Recognition of a bacterial nucleotidyl transferase domain by a helical minibinder

A surface that mixes charged groups, nonpolar side chains and exposed backbone poses a problem of compensation: a partner must cover the nonpolar parts while replacing the hydrogen bonds that the polar parts would otherwise make with water. The site considered here, on a bacterial polymerase nucleotidyl transferase domain-containing protein, spread these features over a helix, neighbouring loops and a short stretch of strand. Its partner was a minibinder of 73 residues. All binding outcomes were computed from structures that were themselves predicted, and nothing was measured.

Target sequence: MTKDLHMTNNRMLKELKNKLRIALHDSIISIRLFGSRARGDYDSESDIDVAFIVKDHNREIRNKILAIVTELESKYYIPLSITIFSNQDFKRLKKKERRIALDIEQEGITL

Starting binder sequence: SKKEEEKKKKEVSKLFMKYMKEGYKILRKKNPDAEEAKKIRYKILKIKDDADPDFLERGGVLLKKLKELIEKN

Predicted complex (target, then binder):
């Protein structure tokens, strides 16, 4: 049971990466898994925390990300906990040493 | 106030995410329970208008899948 969910999560995250690279090209800078799943201290009920770092965070880019996320959540029956940053905002949050930016930078796994 | 509205929306969105996890957990079961699906669908419907608008599409897809399960049983 747990092993099958891990393999399904990996397939979902790989498909997420591939679909976003095709849809966004250079507009998507980085896709980061973070939180307990990146640290390795998770269980089957832990959130799957994913950060999207984009060149410009506007409605068009946000809608494209949300459409792909929605598609994959409903395909795999696995909801994602998502956060979208512009690259500028992410750099600003890192400078301010905000916890979420530090977690993503220090513990995040680039997909 | 604007600050209170944002706090409520954040709290409701967190709850929405919890219910999405419960709803998809039901759908993943080999023999999904229609009564559990009815309960979680009701919970989502009660809060959907107060959540972050980004949840409208994501929640809508789940609500449809739960409704289909309920109607089959």
């Amino acid at each position: 049971m747990t092993k099958d969910l891990h393999m399904t999560n990996n397939r979902m995250l790989k498909e997420l990466k591939n679909k976003l690279r095709i849809a966004l090209h250079d507009s998507i800078i980085s896709i980061r898994l973070f939180g307990s799943r990146a640290r390795g201290d998770y269980d089957s009920e832990s959130d799957i925390d994913v950060a999207f770092i984009v060149k410009d965070h506007n409605r068009e880019i946000r809608n494209k990300i949300l459409a792909i996320v929605t598609e994959l959540e409903s395909k795999y029956y696995i909801p994602l906990s998502i956060t979208i940053f512009s690259n500028q905002d992410f750099k600003r949050l890192k400078k301010k040493e905000r916890r979420i930016a530090l977690d993503i930078e220090q513990e995040g796994i680039t997909l | 106030s604007k600050k209170e509205e944002e706090k409520k929306k954040k709290e409701v969105s967190k709850l929405f995410m919890k219910y999405m996890k419960e709803g998809y957990k039901i759908l993943r079961k080999k023999n999904p329970d229609a009564e559990e699906a009815k309960k979680i669908r009701y919970k989502i419907l009660k809060i959907k208008d107060d959540a972050d608008p980004d949840f409208l599409e994501r929640g809508g897809v789940l609500l449809k899948k739960l409704k289909e399960l309920i109607e089959k049983n």

In the starting model, the binder's first helix lay against the target loops carrying Glu45, Asp47, Tyr77 and Pro79, while its third helix followed the target helix from Arg62 to Ser74. Each design was made from, and compared with, the best sequence so far, called the reference. The starting binder was the first reference.

1. Arg58Lys, in the binder's third helix, was predicted to be very harmful. The arginine had formed a salt bridge with target Glu73 and a hydrogen bond to the backbone of target Leu80; with lysine, the binder could not be placed reliably. Since the charge was conserved, the reach and multiple hydrogen-bond donors of the guanidinium group probably mattered.

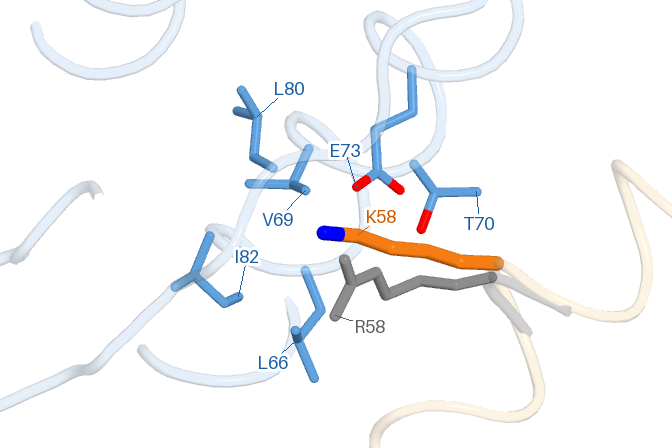
Arg58Lys laid onto the reference pose near target Glu73 and Leu80, with the old side chain in gray, the new one in orange and target residues in blue. Dashes in these pictures mark polar contacts in a single prediction; the discussion ignores those that don't recur across predictions.

2. Lys25Glu in the first helix and Lys65Met in the third left the modelled interaction about as strong as before, and the reference stood. Position 25 exchanged a salt bridge with target Glu45 for an approach of like charges, while methionine preserved the packing against target Ser74 and Tyr77. The salt bridge appeared dispensable, although the two mutations might have offset each other.

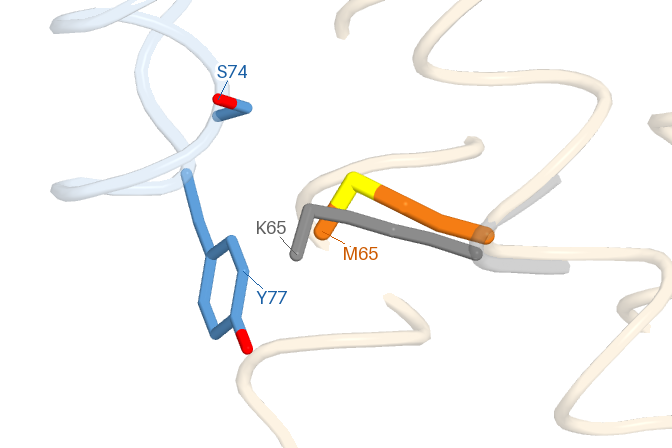
Lys65Met beside target Ser74 and Tyr77.

3. With Tyr24Leu, in the first helix, the modelled interaction became much weaker. The tyrosine had rested among target Glu73, Ser74, Tyr77 and Pro79, and its replacement left no dependable bound arrangement. Leucine is hydrophobic, but its shorter, branched side chain presumably could not reproduce the fit of a flat phenol ring.

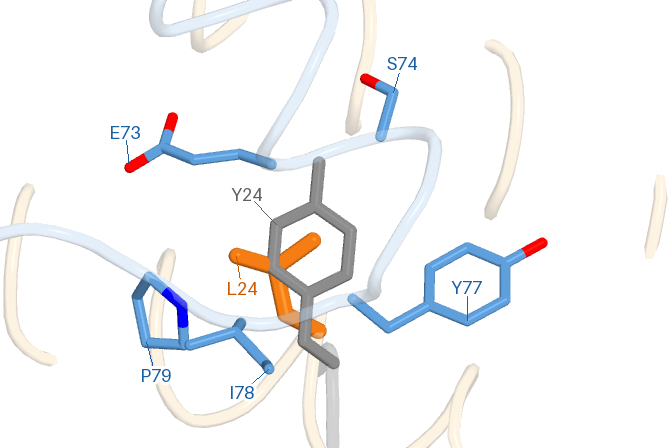
Tyr24Leu among target Glu73, Ser74, Tyr77 and Pro79.

4. Leu27Val, in the first helix, was predicted to be harmless but brought no gain, and it was not retained. Valine met target Tyr77 as leucine had, although binder Lys65 lost its contact with that ring. A smaller nonpolar side chain seemed sufficient here.

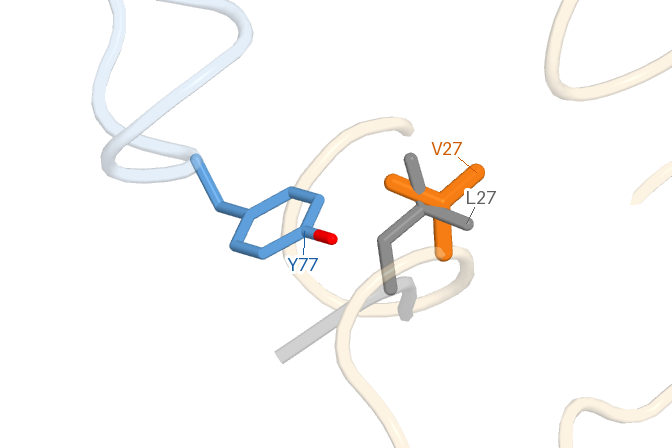
Leu27Val next to target Tyr77.

5. Lys25Ile and Lys65Gly together were predicted to diminish binding. Neither new residue held a steady contact, so both the salt bridge to target Glu45 and the packing against target Ser74 and Tyr77 disappeared. Glycine, which lacks a side chain and tends to destabilize helices, was a plausible cause given design 2, but its effect was not isolated.

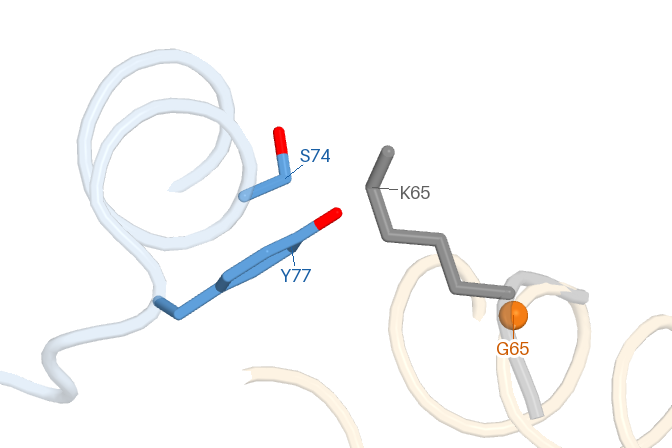
Lys65Gly with target Ser74 and Tyr77.

6. Leu27Asn weakened the modelled interaction greatly. Asparagine still touched target Tyr77, and binder Asp54 even gained packing against target Arg62, so the contacts did not explain the loss. Since valine had been tolerated, the cost may have come from shielding a polar amide from water, or from asparagine's low helix propensity.

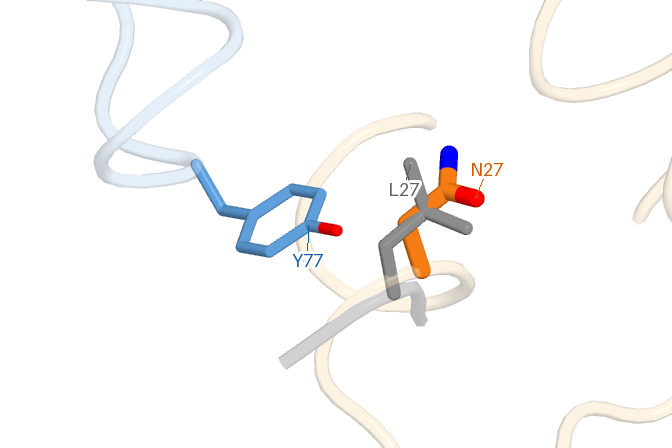
Leu27Asn beside target Tyr77.

7. For Tyr24Thr, the prediction was a sharp drop in binding. The ring's contacts with target Glu73, Ser74, Tyr77 and Pro79 gave way to a complex of uncertain geometry. Threonine retains a hydroxyl but holds it close to the backbone, and was probably too small to span these residues.

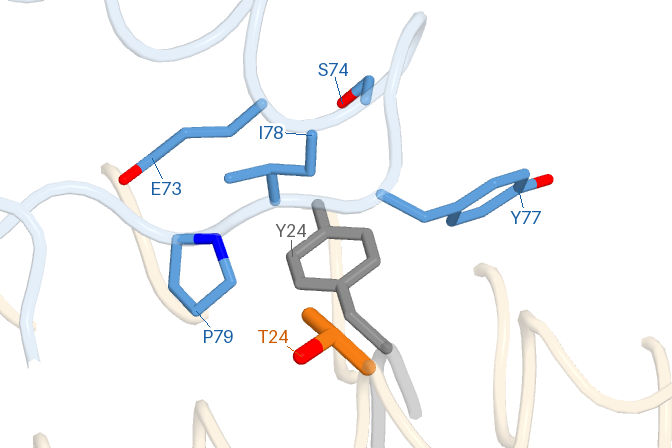
Tyr24Thr with target Glu73, Ser74, Tyr77 and Pro79.

8. Ala51Val, in a binder loop, was predicted to boost binding, and this design became the reference. Neither alanine nor valine made a steady contact with the target. Binder Asp54 gained packing against target Arg62, but that had also occurred without benefit in designs 2 and 6. The contacts thus left the gain unexplained; one possibility was that the branched valine restricted the loop favorably.

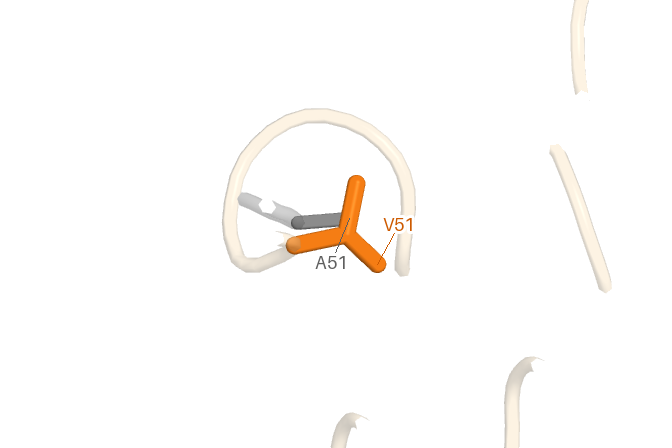
Ala51Val, with no target residue near enough to be drawn.

9. The modelled interaction grew weaker when Arg28Met in the first helix was combined with Glu57Pro in the third. Methionine kept the arginine's packing against target Tyr77 but lost its hydrogen bond to that residue's backbone. Position 57 only grazed target Thr70 before and after, yet proline can distort a helix. Either mutation could have been responsible.

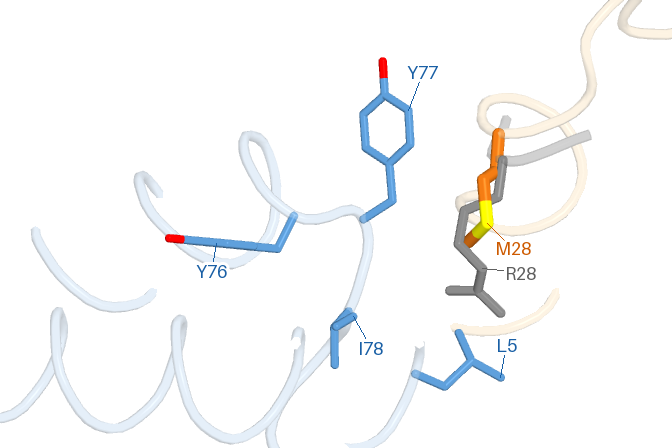
Arg28Met near target Leu5, Tyr76, Tyr77 and Ile78.

10. Arg58Asn was expected to diminish binding severely. In the reference, the arginine engaged target Glu73 and the Leu80 backbone and also lay against Ile82, whereas the mutant yielded no trustworthy complex. A short, neutral amide probably supplied neither the charge nor the reach to connect these groups.

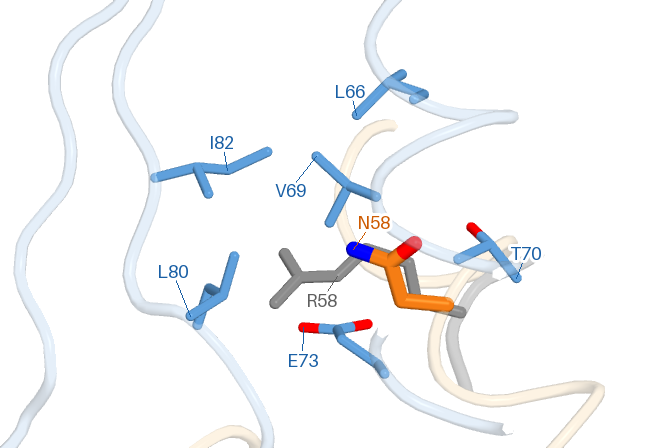
Arg58Asn superimposed on the reference pose, with target Glu73, Leu80 and Ile82.

11. The loop mutation Asp52Tyr, paired with Arg58Glu, was predicted to be highly harmful. Binder Asp52 had made only marginal contact with target Arg62, while Arg58 had paired with target Glu73; after the change, the binding mode was uncertain. A carboxylate facing Glu73 would likely be repelled, consistent with the other losses at position 58, though the tyrosine's share was unknown.

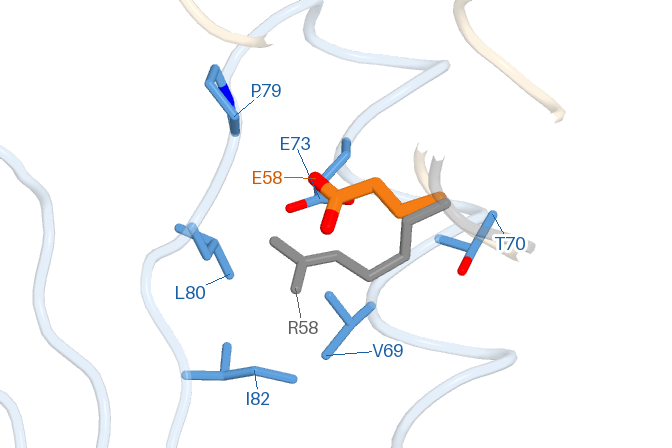
Arg58Glu laid onto the reference pose near target Glu73, Leu80 and Ile82.

12. Leu27Pro made the modelled interaction weaker. Contact with target Tyr77 persisted, and new contacts appeared elsewhere: binder Asp52 and Asp54 formed salt bridges with target Arg62 and Arg59, respectively, and binder Phe55 met target Leu66. Proline lacks the amide hydrogen needed within a helix, and the resulting strain may have outweighed these additions.

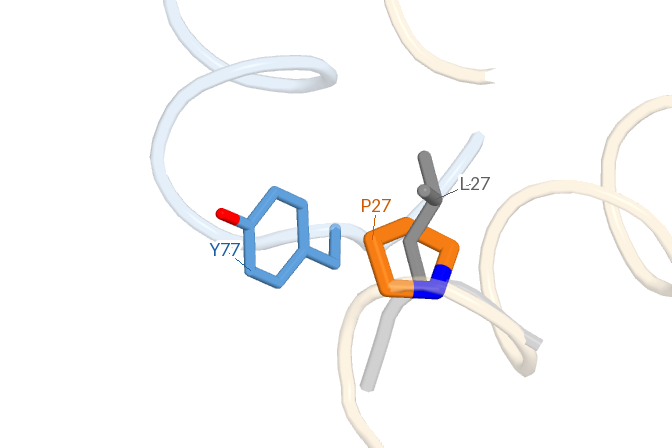
Leu27Pro alongside target Tyr77.

13. Predicted binding fell steeply with Tyr24Ser. The binder, formerly seated with its ring between the target helix and Pro79, had no well-defined position. As with threonine, a small hydroxyl-bearing residue appeared unable to replace the broad aromatic surface.

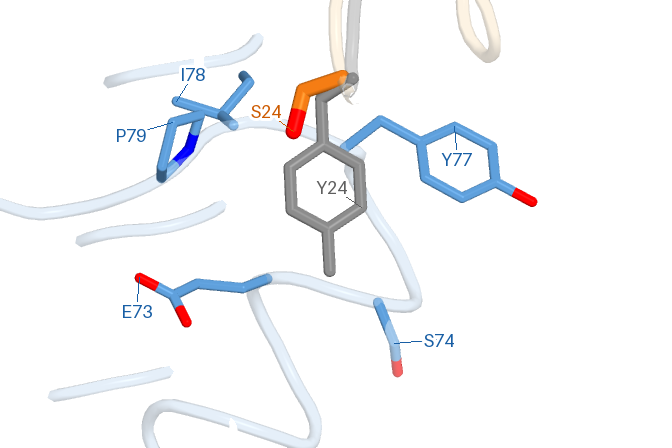
Tyr24Ser amid target Glu73, Ser74, Tyr77 and Pro79.

14. Tyr24Phe together with Arg58Lys gave a far weaker modelled interaction. Neither the ring packing around target Tyr77 nor the salt bridge to target Glu73 could be assessed, because the docking was unreliable. Arg58Lys alone had done similar damage, so this design did not establish whether the tyrosine hydroxyl was needed.

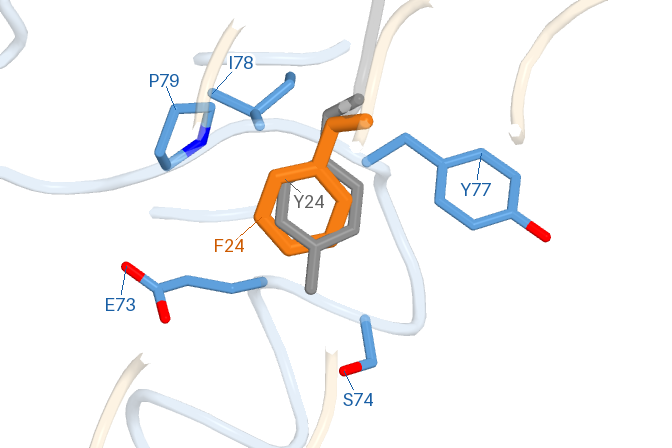
Tyr24Phe near target Glu73, Ser74, Tyr77 and Pro79.

15. The adjacent mutations Tyr24Trp and Lys25Arg were predicted to diminish binding greatly. Tryptophan reached the same target residues as tyrosine, but arginine merely brushed target Glu45, and binder Lys65 lost its packing against target Ser74 and Tyr77. The larger indole may have crowded its surroundings, although its effect could not be separated from the arginine's.

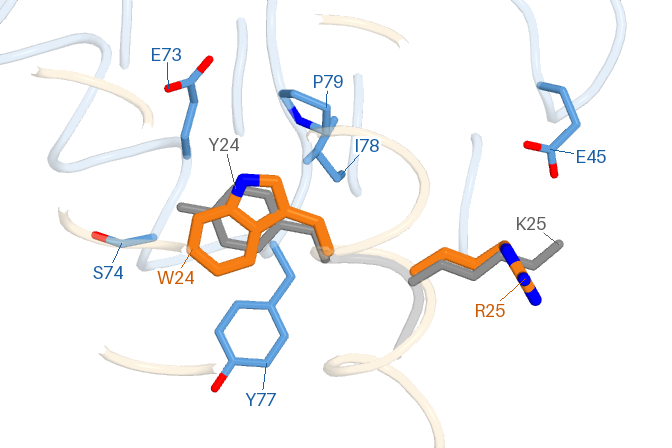
Tyr24Trp and Lys25Arg with target Glu45, Glu73, Ser74, Tyr77 and Pro79.

16. With Met20Gln and Lys21Glu, both in the first helix, the modelled interaction weakened drastically. Both original residues had lain against target Pro79, and the lysine had also bonded to target Asp47 and the Glu45 backbone. No convincing complex remained. Charge reversal beside this acidic loop was a likely cause, possibly compounded by greater polarity next to Pro79.

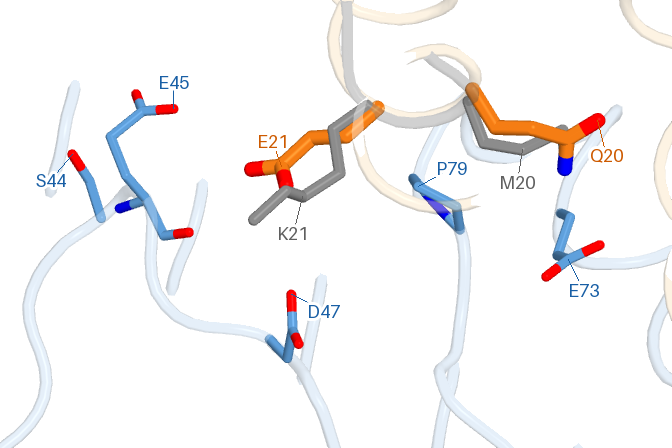
Met20Gln and Lys21Glu superimposed on the reference pose near target Glu45, Asp47 and Pro79.

17. Met17Phe, in the first helix, was predicted to be helpful and joined Ala51Val in the reference. Phenylalanine covered target Pro79, Leu80 and Ser81, as methionine had. The gain came despite binder Met20 losing contact with Pro79 and binder Lys21 losing its hydrogen bond to the target Glu45 backbone. A rigid ring may have fitted this patch better than a flexible thioether chain.

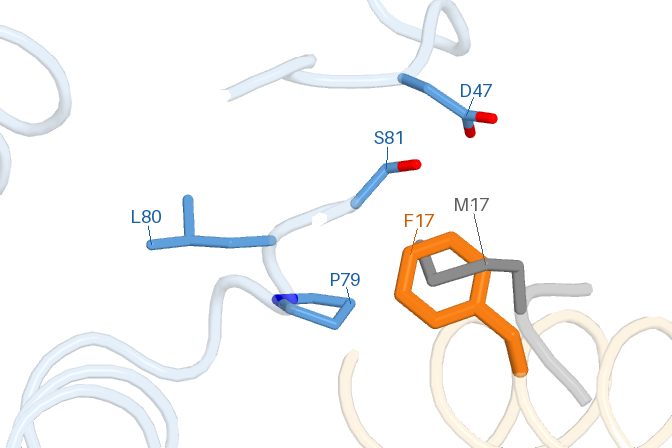
Met17Phe beside target Asp47, Pro79, Leu80 and Ser81.

18. Phe55Glu and Lys65Ile, both in the third helix, made the modelled interaction stronger, and both were kept. Position 55 had no steady target contact in either form, and isoleucine only skimmed target Ser74 and Tyr77, where lysine had packed. Binder Asp54 gained a salt bridge with target Arg59. A more negative helix may have suited the target's nearby arginines, but neither mutation was tested alone.

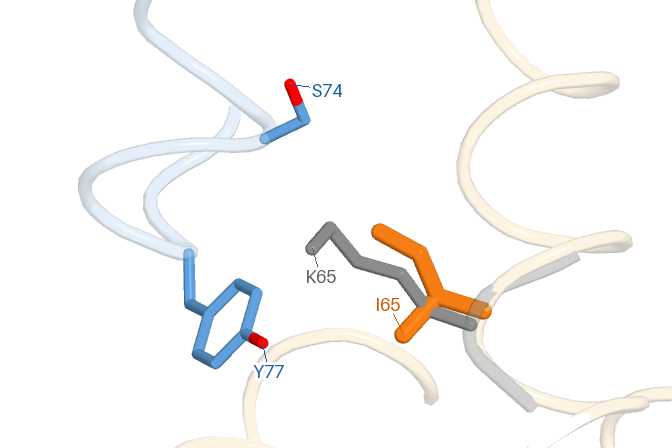
Lys65Ile next to target Ser74 and Tyr77.

Design 18 was the best overall, carrying Met17Phe, Ala51Val, Phe55Glu and Lys65Ile. Its predicted binding was far stronger than that of the starting binder, and its interface was modelled with confidence.

Final binder sequence: SKKEEEKKKKEVSKLFFKYMKEGYKILRKKNPDAEEAKKIRYKILKIKDDVDPDELERGGVLLKILKELIEKN

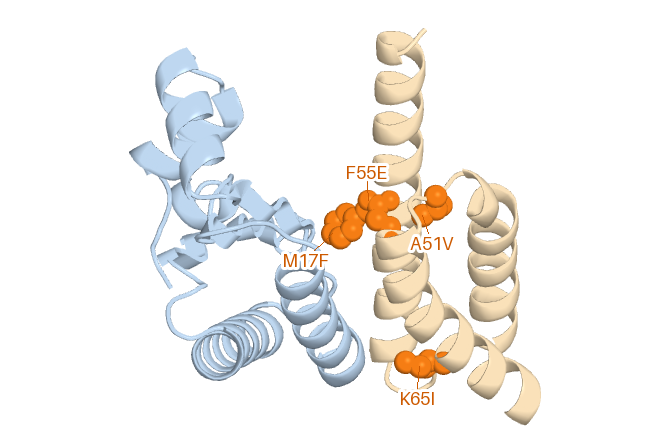
The whole final complex, with the target in pale blue, the binder in pale orange and the side chains that differ from the start as orange spheres.

The predictions favored a binder built around Tyr24, whose ring lay among target Glu73, Ser74, Tyr77 and Pro79, and Arg58, which linked target Glu73 to the Leu80 backbone. They preferred phenylalanine to methionine at binder position 17, over target Pro79 to Ser81, and accepted leucine or valine at position 27, against target Tyr77. The favored interface also retained binder Lys21 opposite target Asp47, Arg28 at the target Tyr77 backbone, Asp54 paired with target Arg59 and Arg62, and Val61 against target Thr70, although none of these was tested singly. Binder positions 25 and 65 seemed more permissive. Valine at 51, and glutamate at 55 together with isoleucine at 65, were favored despite little direct contact.

The predictions argued against replacing binder Arg58, even with lysine, against smaller nonaromatic residues at 24, and against asparagine or proline at 27. On the less direct evidence of paired mutations, they also disfavored tryptophan at 24, a negative charge at 21, and proline or glycine in the third helix.